# Mutating a minibinder against a Loktanella type II secretion system protein

The starting design was a helical minibinder of 94 residues, set against a type II secretion system protein from Loktanella sp. IMCC34160, possibly a single domain of it. Every pose and outcome here reflects how a structure prediction model saw the interface, and none was measured at the bench.

Target sequence: MVVALMPALIGAARGPQERLRALERAEFARSFFDQAEVLGAFAATEGTYEDRFHYTLAASDQPSAGPSRFDSLVALTRLDMTVEDQVYGGRDSFTRVIAHER

Starting binder: SEEDDFKALMALMARLVKQLERMLEAIDNGNPGFTHFNRAELEEAYDALSKVFDANRDDDDDDEDAIETILETILKVLRFLRKAREEEQEAAAA

In silico complex, binder last:
């Protein structure tokens, strides 16, 4: 009886921590994307932030679904990012599309 | 079609409004790479773009004059952003 109850109690305590870790990975990615937008840094890169978040960034042209006359004037760059928490574990992928002058 | 062009530009404008909003927020949060960034000019661009977006948001008037005005507004903002980024990078390198 006791053995069957302990996994449920441990699982309940892990849920909020796992949600917190996921939020931390997402917030790192959001901050990184926001910085890239401000600085116009739309190139592939890789690194580790504060010995914790290992990230990779891929940059590619986003095809426009709209009329071709906009394609010569405005570029959409797709940023694909992976974030791995090397301290607490966990890995997520994030995507953002940034508009800029071609 | 003009309708398709209008919808594409409205979607692009909505994306750019969010981009500017995020940039202002990042500056306000004290990101250390932006000490020379001109927040007032960025906010002016945001306000101008938001005004055009709001004026057209619920409008189905998709004639070519509206399309050209929206496109010109988008390009003006993007050119401003490129110039502002170049100035920030130059200042940081000094």
């Amino acid at each position: 009886m006791v053995v069957a109850l302990m996994p449920a109690l441990i699982g309940a305590a892990r849920g909020p921590q796992e949600r917190l870790r996921a939020l931390e990975r997402a917030e790192f990615a959001r901050s990184f994307f926001d910085q890239a937008e401000v600085l116009g840094a739309f190139a592939a890169t890789e690194g580790t932030y504060e010995d914790r978040f290992h990230y990779t960034l891929a940059a590619s042209d986003q095809p426009s679904a709209g009329p071709s006359r906009f394609d010569s004037l405005v570029a959409l760059t797709r940023l694909d990012m992976t974030v791995e928490d090397q301290v607490y574990g966990g890995r997520d992928s994030f995507t953002r599309v940034i508009a800029h002058e071609r | 079609s003009e309708e398709d062009d209008f919808k594409a530009l409205m979607a692009l404008m909505a994306r750019l409004v969010k981009q500017l909003e995020r940039m202002l927020e990042a500056i306000d949060n004290g990101n250390p790479g932006f000490t020379h960034f001109n927040r007032a000019e960025l906010e002016e661009a945001y306000d101008a773009l938001s005004k055009v977006f709001d004026a057209n948001r619920d409008d189905d008037d998709d004639d070519e004059d509206a399309i050209e005005t929206i496109l010109e507004t988008i390009l003006k903002v993007l050119r401003f952003l490129r110039k502002a980024r170049e100035e920030e990078q130059e200042a940081a390198a000094a």

The binder presented its first and third helices. At one end, its Leu9 and Leu71 met target Phe70, while its Asp5 and Glu64 paired with target Arg69. In the middle, binder Leu12, Arg15, Gln19 and Leu78 lay across target strands bearing Val74 and Val97 through Glu101. At the other end, binder Met23, Phe34 and Phe37 gathered around Val38 on a target helix.

## 1. Position 9

The first mutation, p.Leu9Lys, ranked far worse than the start. Binder Leu9 had rested against target Phe70, and with lysine there was no reliable pose. Putting a charge against an aromatic ring in a nonpolar patch was probably costly.

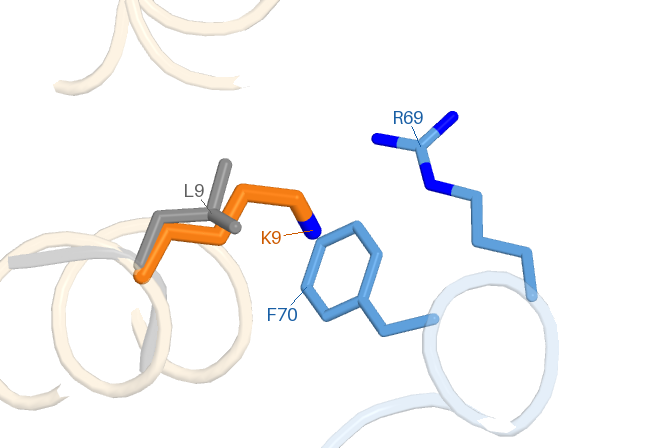
p.Leu9Lys near target Arg69 and Phe70, with the old side chain gray, the new one orange and target residues blue. Dashes in these pictures mark polar contacts in a single prediction; the text follows the consensus of the predictions, so the two can differ.

## 2. Position 23

With p.Met23Glu, the design was predicted to bind much worse. Methionine had covered target Val38, whereas the variant could not be placed with confidence. A carboxylate is a poor partner for valine, and target Asp34 and Glu37 may have repelled it.

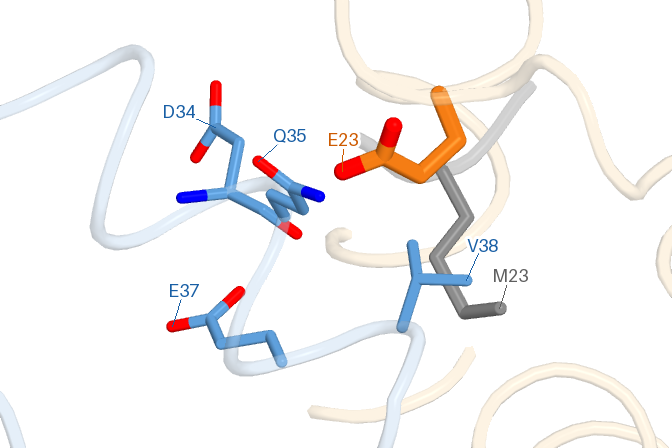
p.Met23Glu with target Asp34, Gln35, Glu37 and Val38.

## 3. Position 9

The p.Leu9Met variant scored below the start. Methionine still touched target Phe70, but binder Asp5 lost its salt bridge to target Arg69, and binder Leu12 traded target Val74 for Phe70. Leucine's shape, beyond its hydrophobicity, seemed to matter.

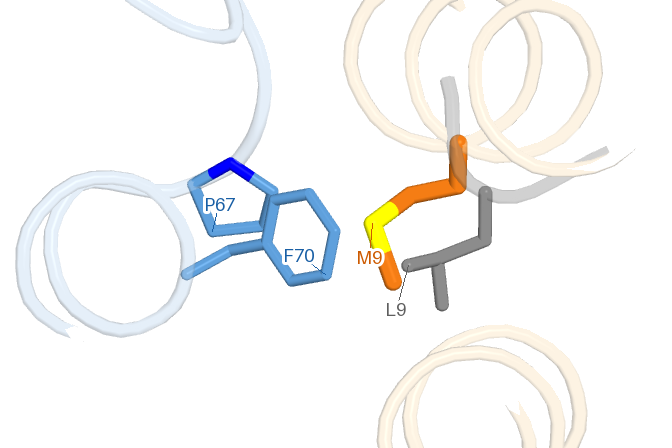
p.Leu9Met beside target Pro67 and Phe70.

## 4. Position 12

Next came p.Leu12Phe, which was far inferior by the score. Leucine had sat on target Val74, and the substitution left the pose uncertain. Perhaps the space against the strand could not take a rigid ring.

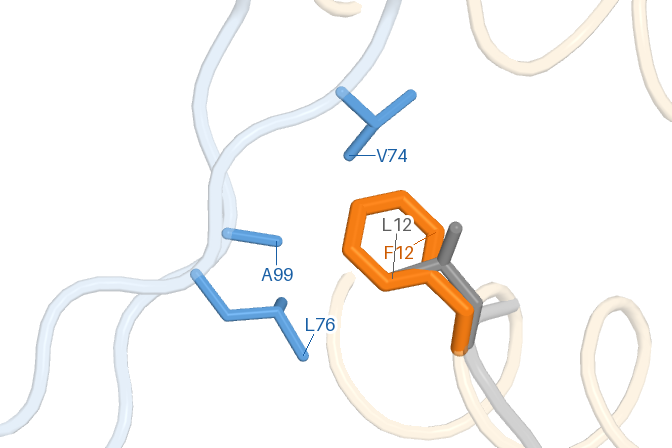
p.Leu12Phe near target Val74, Leu76 and Ala99.

## 5. Position 19

The p.Gln19Ser variant was expected to be a weaker binder. Glutamine had touched target Glu37, Ile98 and Ala99, hydrogen bonding to the Ala99 backbone. Serine bonded to target Asp34 and Arg96 instead, in a shifted pose. It was presumably too short to preserve the original anchor.

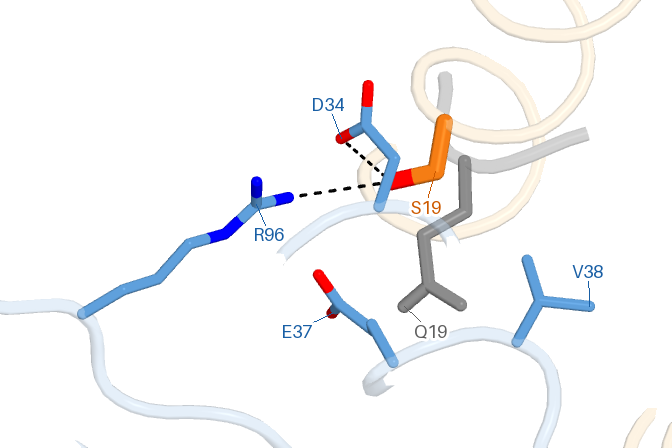
p.Gln19Ser with target Asp34, Glu37, Val38 and Arg96.

## 6. Positions 22, 64, 79 and 82

Together, p.Arg22Lys, p.Glu64His, p.Arg79Gln and p.Arg82Leu ranked much worse. The original residues had all formed salt bridges: Arg22 to target Glu37, Glu64 to target Arg69, and Arg79 and Arg82 to target Glu101. No dependable pose emerged. Lost charge pairing was a plausible cause, though no single mutation could be blamed.

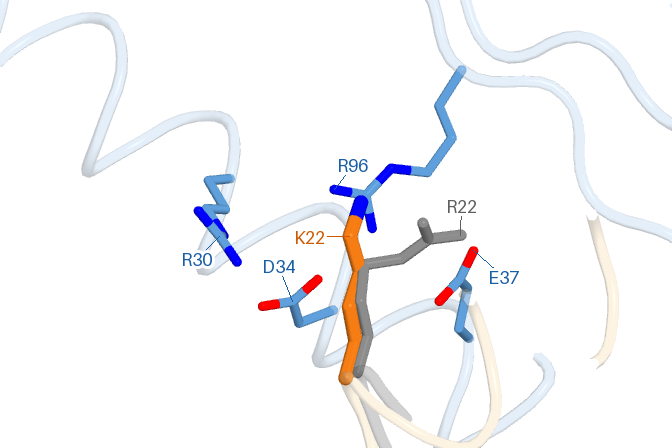
p.Arg22Lys near target Arg30, Asp34, Glu37 and Arg96.

## 7. Position 78

The p.Leu78Phe variant scored above the start and became the best design so far. Phenylalanine kept leucine's contacts with target Val74, His100 and Glu101 and also reached Ala99, as did binder Arg15. The broader ring apparently covered this surface more fully, outweighing losses that included the salt bridge from binder Arg79 to target Glu101.

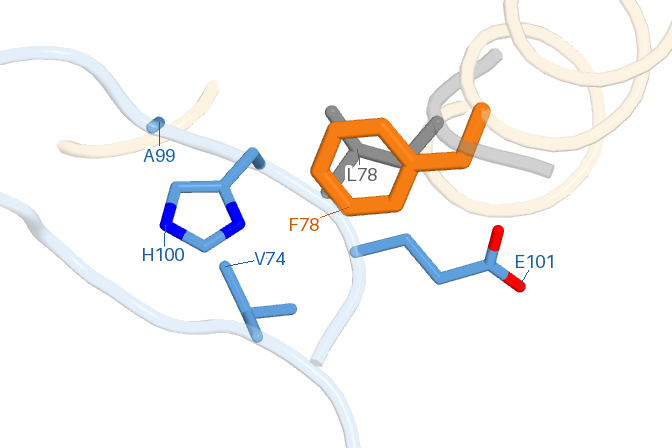
p.Leu78Phe against target Val74, Ala99, His100 and Glu101.

## 8. Positions 15, 33, 37 and 62

Adding p.Arg15Leu, p.Gly33Leu, p.Phe37Ile and p.Asp62Val gave a variant inferior by the score to the best design so far. Arg15 had hydrogen bonded to the backbone of target Val97, which leucine's side chain cannot do. Ile37 lost phenylalanine's hold on target Val38, and binder Met23 slipped off it too. Leu33 picked up target Gln35, while position 62 stayed clear. Thinner coverage of the strand and Val38 may explain the decline.

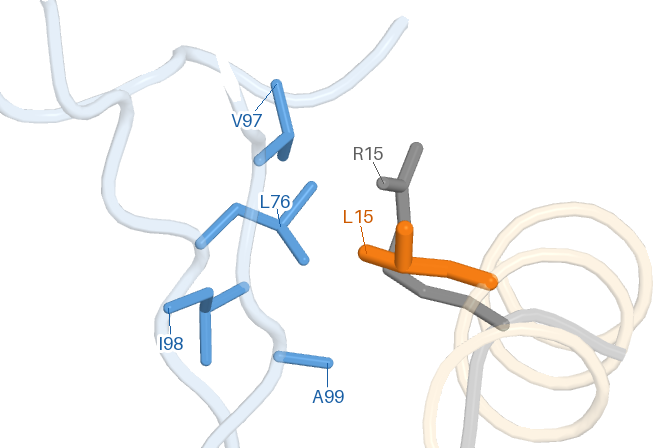
p.Arg15Leu with target Leu76, Val97, Ile98 and Ala99.

## 9. Positions 4, 33, 34 and 67

On the Phe78 design, p.Asp4Asn, p.Gly33Leu, p.Phe34His and p.Ile67Val were predicted to bind far better, and all were carried forward in the new best design so far.

The mutated side chains explained little. Asn4, Leu33 and His34 made no lasting target contact, although Phe34 had touched target Gln35 and Val38. Val67, like isoleucine, only grazed target Arg69 and Phe70. The gains lay elsewhere: binder Ile27 reached target Val38, and binder Asn31 met target Gln35 and bonded to the Ser31 backbone. The loop may have settled differently, but no one mutation could be credited.

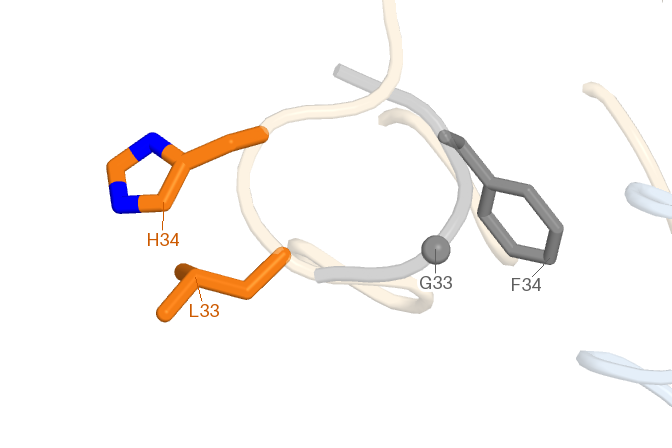
p.Phe34His and p.Gly33Leu, with no target residue close enough to draw.

## 10. Positions 9, 15, 75 and 82

A variant with p.Leu9Ala, p.Arg15Tyr, p.Leu75Ile and p.Arg82His scored far below the best design so far. Its pose was unresolved. The old residues had engaged target Phe70, the Val97 backbone, Leu73 (faintly) and Glu101, respectively, so several anchors were probably weakened at once.

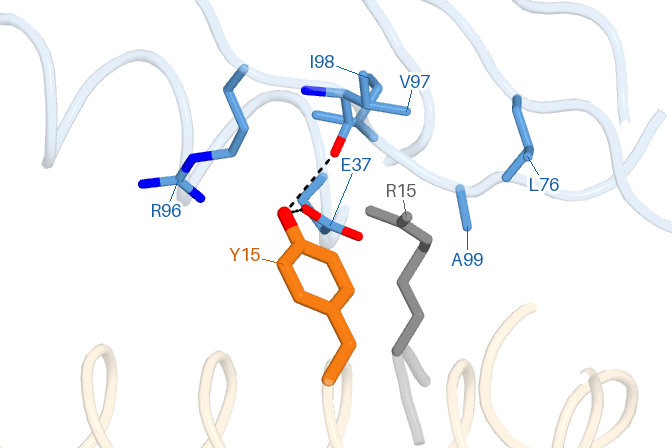
p.Arg15Tyr amid target Glu37, Leu76 and Arg96 through Ala99.

## 11. Positions 9, 22, 27 and 82

The combination p.Leu9Phe, p.Arg22Asn, p.Ile27Lys and p.Arg82Tyr was expected to be a much weaker binder. It docked differently, with Phe9 and Lys27 making no stable contact where their predecessors had met target Phe70 and Val38. Asn22 lay against target Leu76 and Tyr82 bonded to target Arg30, which seemed poor compensation for the salt bridges to target Glu37 and Glu101.

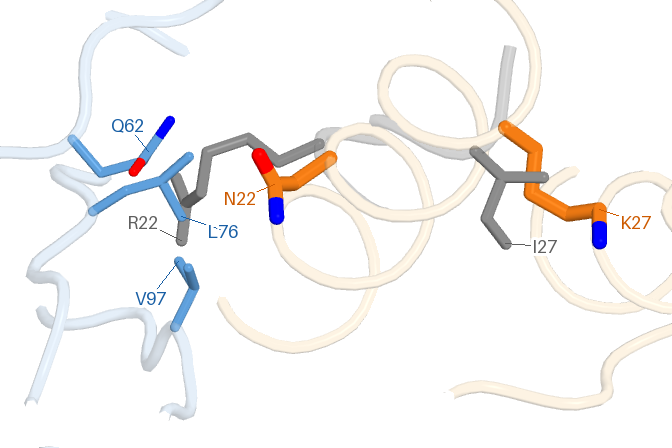
p.Arg22Asn and p.Ile27Lys with target Gln62, Leu76 and Val97.

## 12. Position 71

Alone, p.Leu71Met ranked far worse. Methionine retained leucine's contact with target Phe70 and added Pro67 and Arg69, but binder Asp5 lost both Phe70 and its salt bridge to Arg69. The longer chain may have disturbed this corner, though the contacts hardly explained so large a drop.

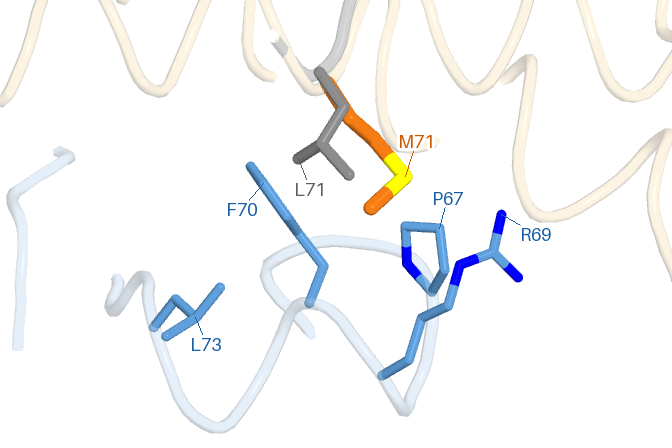
p.Leu71Met with target Pro67, Arg69, Phe70 and Leu73.

## 13. Position 67

The p.Val67Lys variant was markedly inferior by the score. Valine had only brushed target Arg69 and Phe70, yet lysine left no trustworthy pose. A positive charge beside Arg69 was a likely liability.

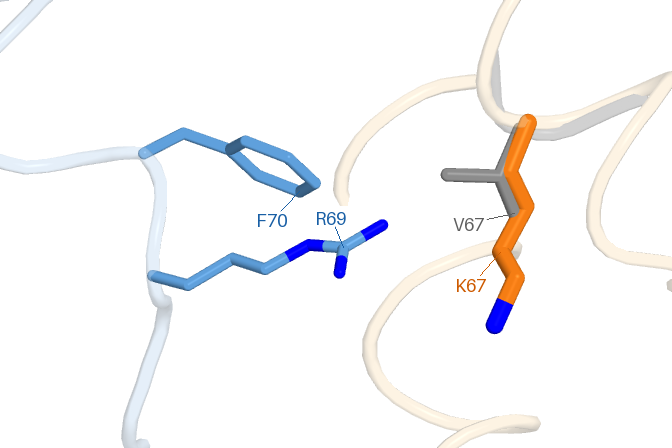
p.Val67Lys near target Arg69 and Phe70.

## 14. Position 26

With p.Ala26Asn, predicted binding was much worse. Alanine had just skimmed target Asp34 and Val38. Asparagine hydrogen bonded to Asp34, but the pose moved and binder Gln19 lost its packing against target Ile98 and Ala99. The extra bulk may have levered the helix off the strand.

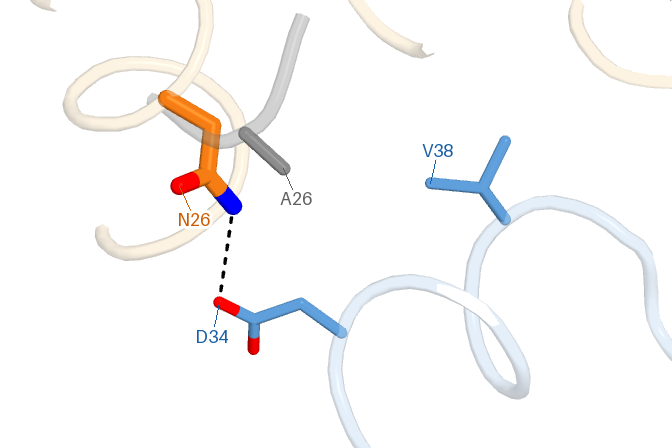
p.Ala26Asn beside target Asp34 and Val38.

## 15. Positions 22, 23, 31 and 78

The set p.Arg22Lys, p.Met23Glu, p.Asn31Lys and p.Phe78Leu scored far below the best design so far. No convincing complex was found. It altered the binder's partners for target Glu37, Val38 and Ser31 and removed the ring against Ala99. Glu23 had already done badly alone, and Leu78 had ranked below Phe78, so both probably contributed.

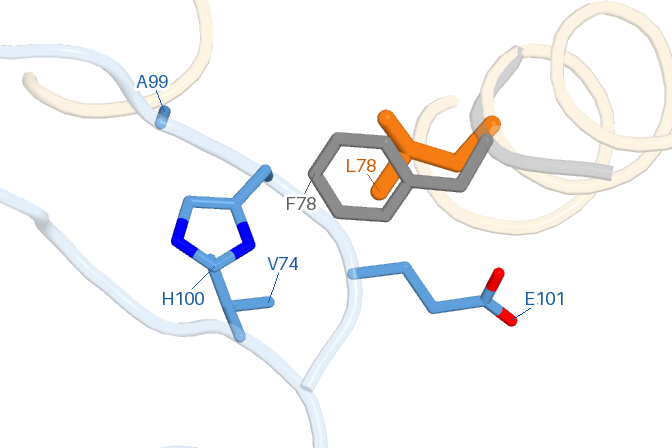
p.Phe78Leu with target Val74, Ala99, His100 and Glu101.

## 16. Positions 9, 15, 22 and 32

Combining p.Leu9Lys, p.Arg15Tyr, p.Arg22Glu and p.Pro32Leu ranked much worse. The binder's placement became uncertain. Pro32 had nestled against target Gln35, Val38 and Leu39, and Arg15 against Val97 and Ala99. Glu22 put an acid where target Glu37 had had a basic partner, and Lys9, judging by its earlier showing against Phe70, might have been enough by itself.

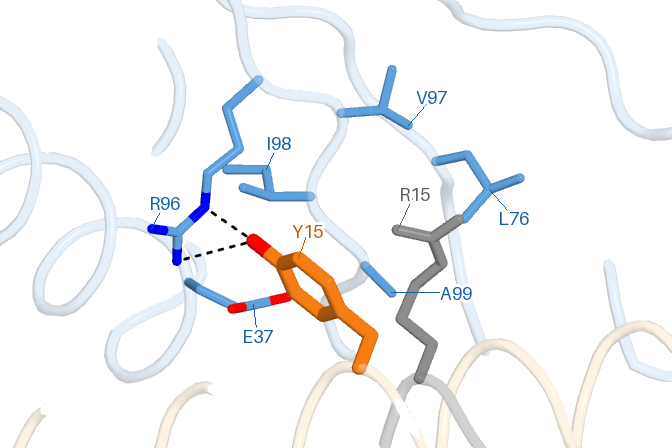
p.Arg15Tyr near target Glu37, Leu76 and Arg96 through Ala99.

## 17. Position 19

Tried on the best design so far, p.Gln19Ser was predicted to bind worse. Serine again exchanged the bond to the target Ala99 backbone for one to Asp34. The pose shifted, pulling binder Leu12 off target Val74 and binder Arg15 off target Val97. The repeat suggested that glutamine helped set the helix's position.

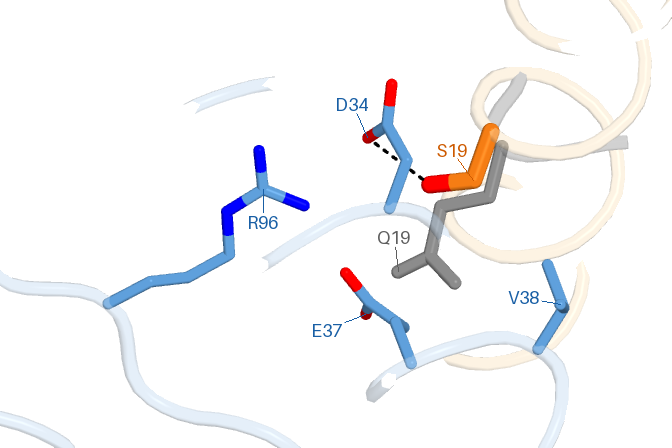
p.Gln19Ser among target Asp34, Glu37, Val38 and Arg96.

## 18. Position 75

The p.Leu75Lys variant was expected to be a far weaker binder. Lysine leaned on target Leu73, which leucine had scarcely reached, but binder Arg15 lost its bond to the target Val97 backbone and binder Gln19 lost target Ile98. A charge beside this nonpolar patch may have unsettled the fit.

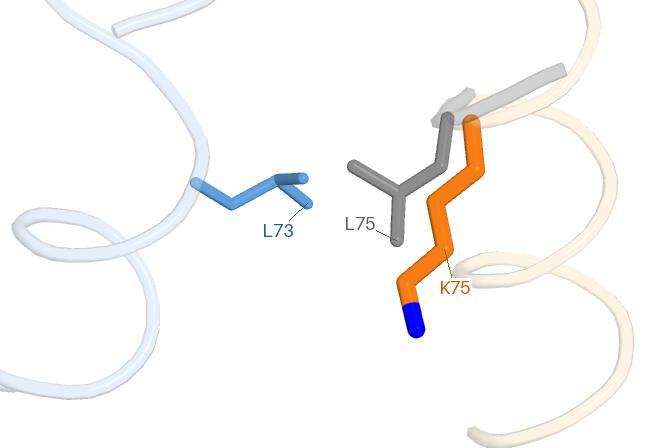
p.Leu75Lys beside target Leu73.

## 19. Positions 5, 19, 31 and 37

The mutations p.Asp5Arg, p.Gln19Phe, p.Asn31Lys and p.Phe37Asn were together greatly inferior by the score. No pose was credible. Arg5 replaced the acidic partner of target Arg69 with a like charge, and Phe19 lacked the amide for the target Ala99 backbone. Asn31's bonds to target Ser31 and Phe37's cover of target Val38 were also at stake, and any of these could have mattered.

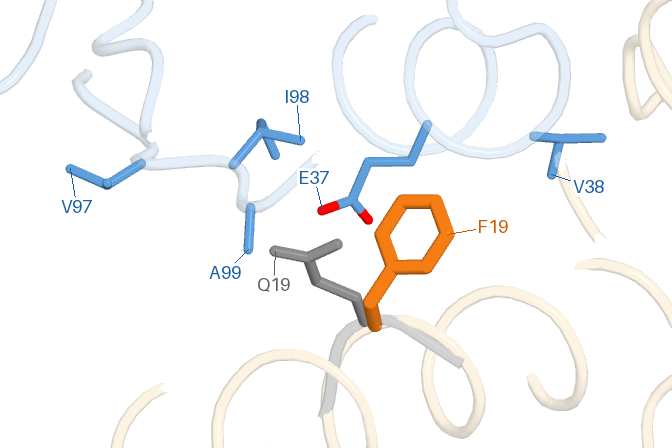
p.Gln19Phe near target Glu37, Val38, Val97, Ile98 and Ala99.

## What the predictions favor

The best design overall was variant 9, carrying p.Asp4Asn, p.Gly33Leu, p.Phe34His, p.Ile67Val and p.Leu78Phe. It ranked far better than the start, with a confidently predicted interface.

Final binder: SEENDFKALMALMARLVKQLERMLEAIDNGNPLHTHFNRAELEEAYDALSKVFDANRDDDDDDEDAVETILETILKVFRFLRKAREEEQEAAAA

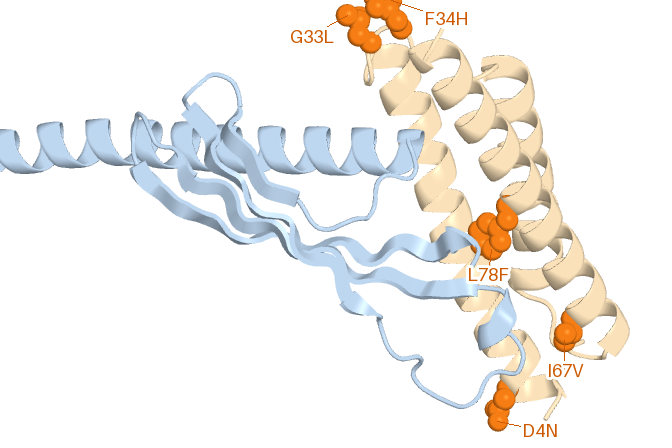
The final complex, with the target pale blue, the binder pale orange and side chains that differ from the start as orange spheres.

The predictions favored fitted nonpolar side chains on the binder: leucines at 9 and 71 against target Phe70, leucine at 12 against target Val74, and phenylalanine at 78 across target Val74 and Ala99 through Glu101. Binder Met23, Ile27, Pro32 and Phe37 enclosed target Val38.

Among polar residues, they favored binder Gln19, long enough to bond to the target Ala99 backbone. The best design also held the target's Val97 backbone with Arg15, its Ser31 with Asn31, its Arg69 with Asp5 and Glu64, its Glu37 with Arg22 and its Glu101 with Arg82. These were changed only in groups, so their individual worth remained uncertain.

The predictions disfavored lysine at binder positions 9, 67 and 75, glutamate at 23, methionine at 9 or 71, and added bulk at 12 or 26. A new hydrogen bond to target Asp34 was not worth giving up the binder's seat on the target's strand around Ala99.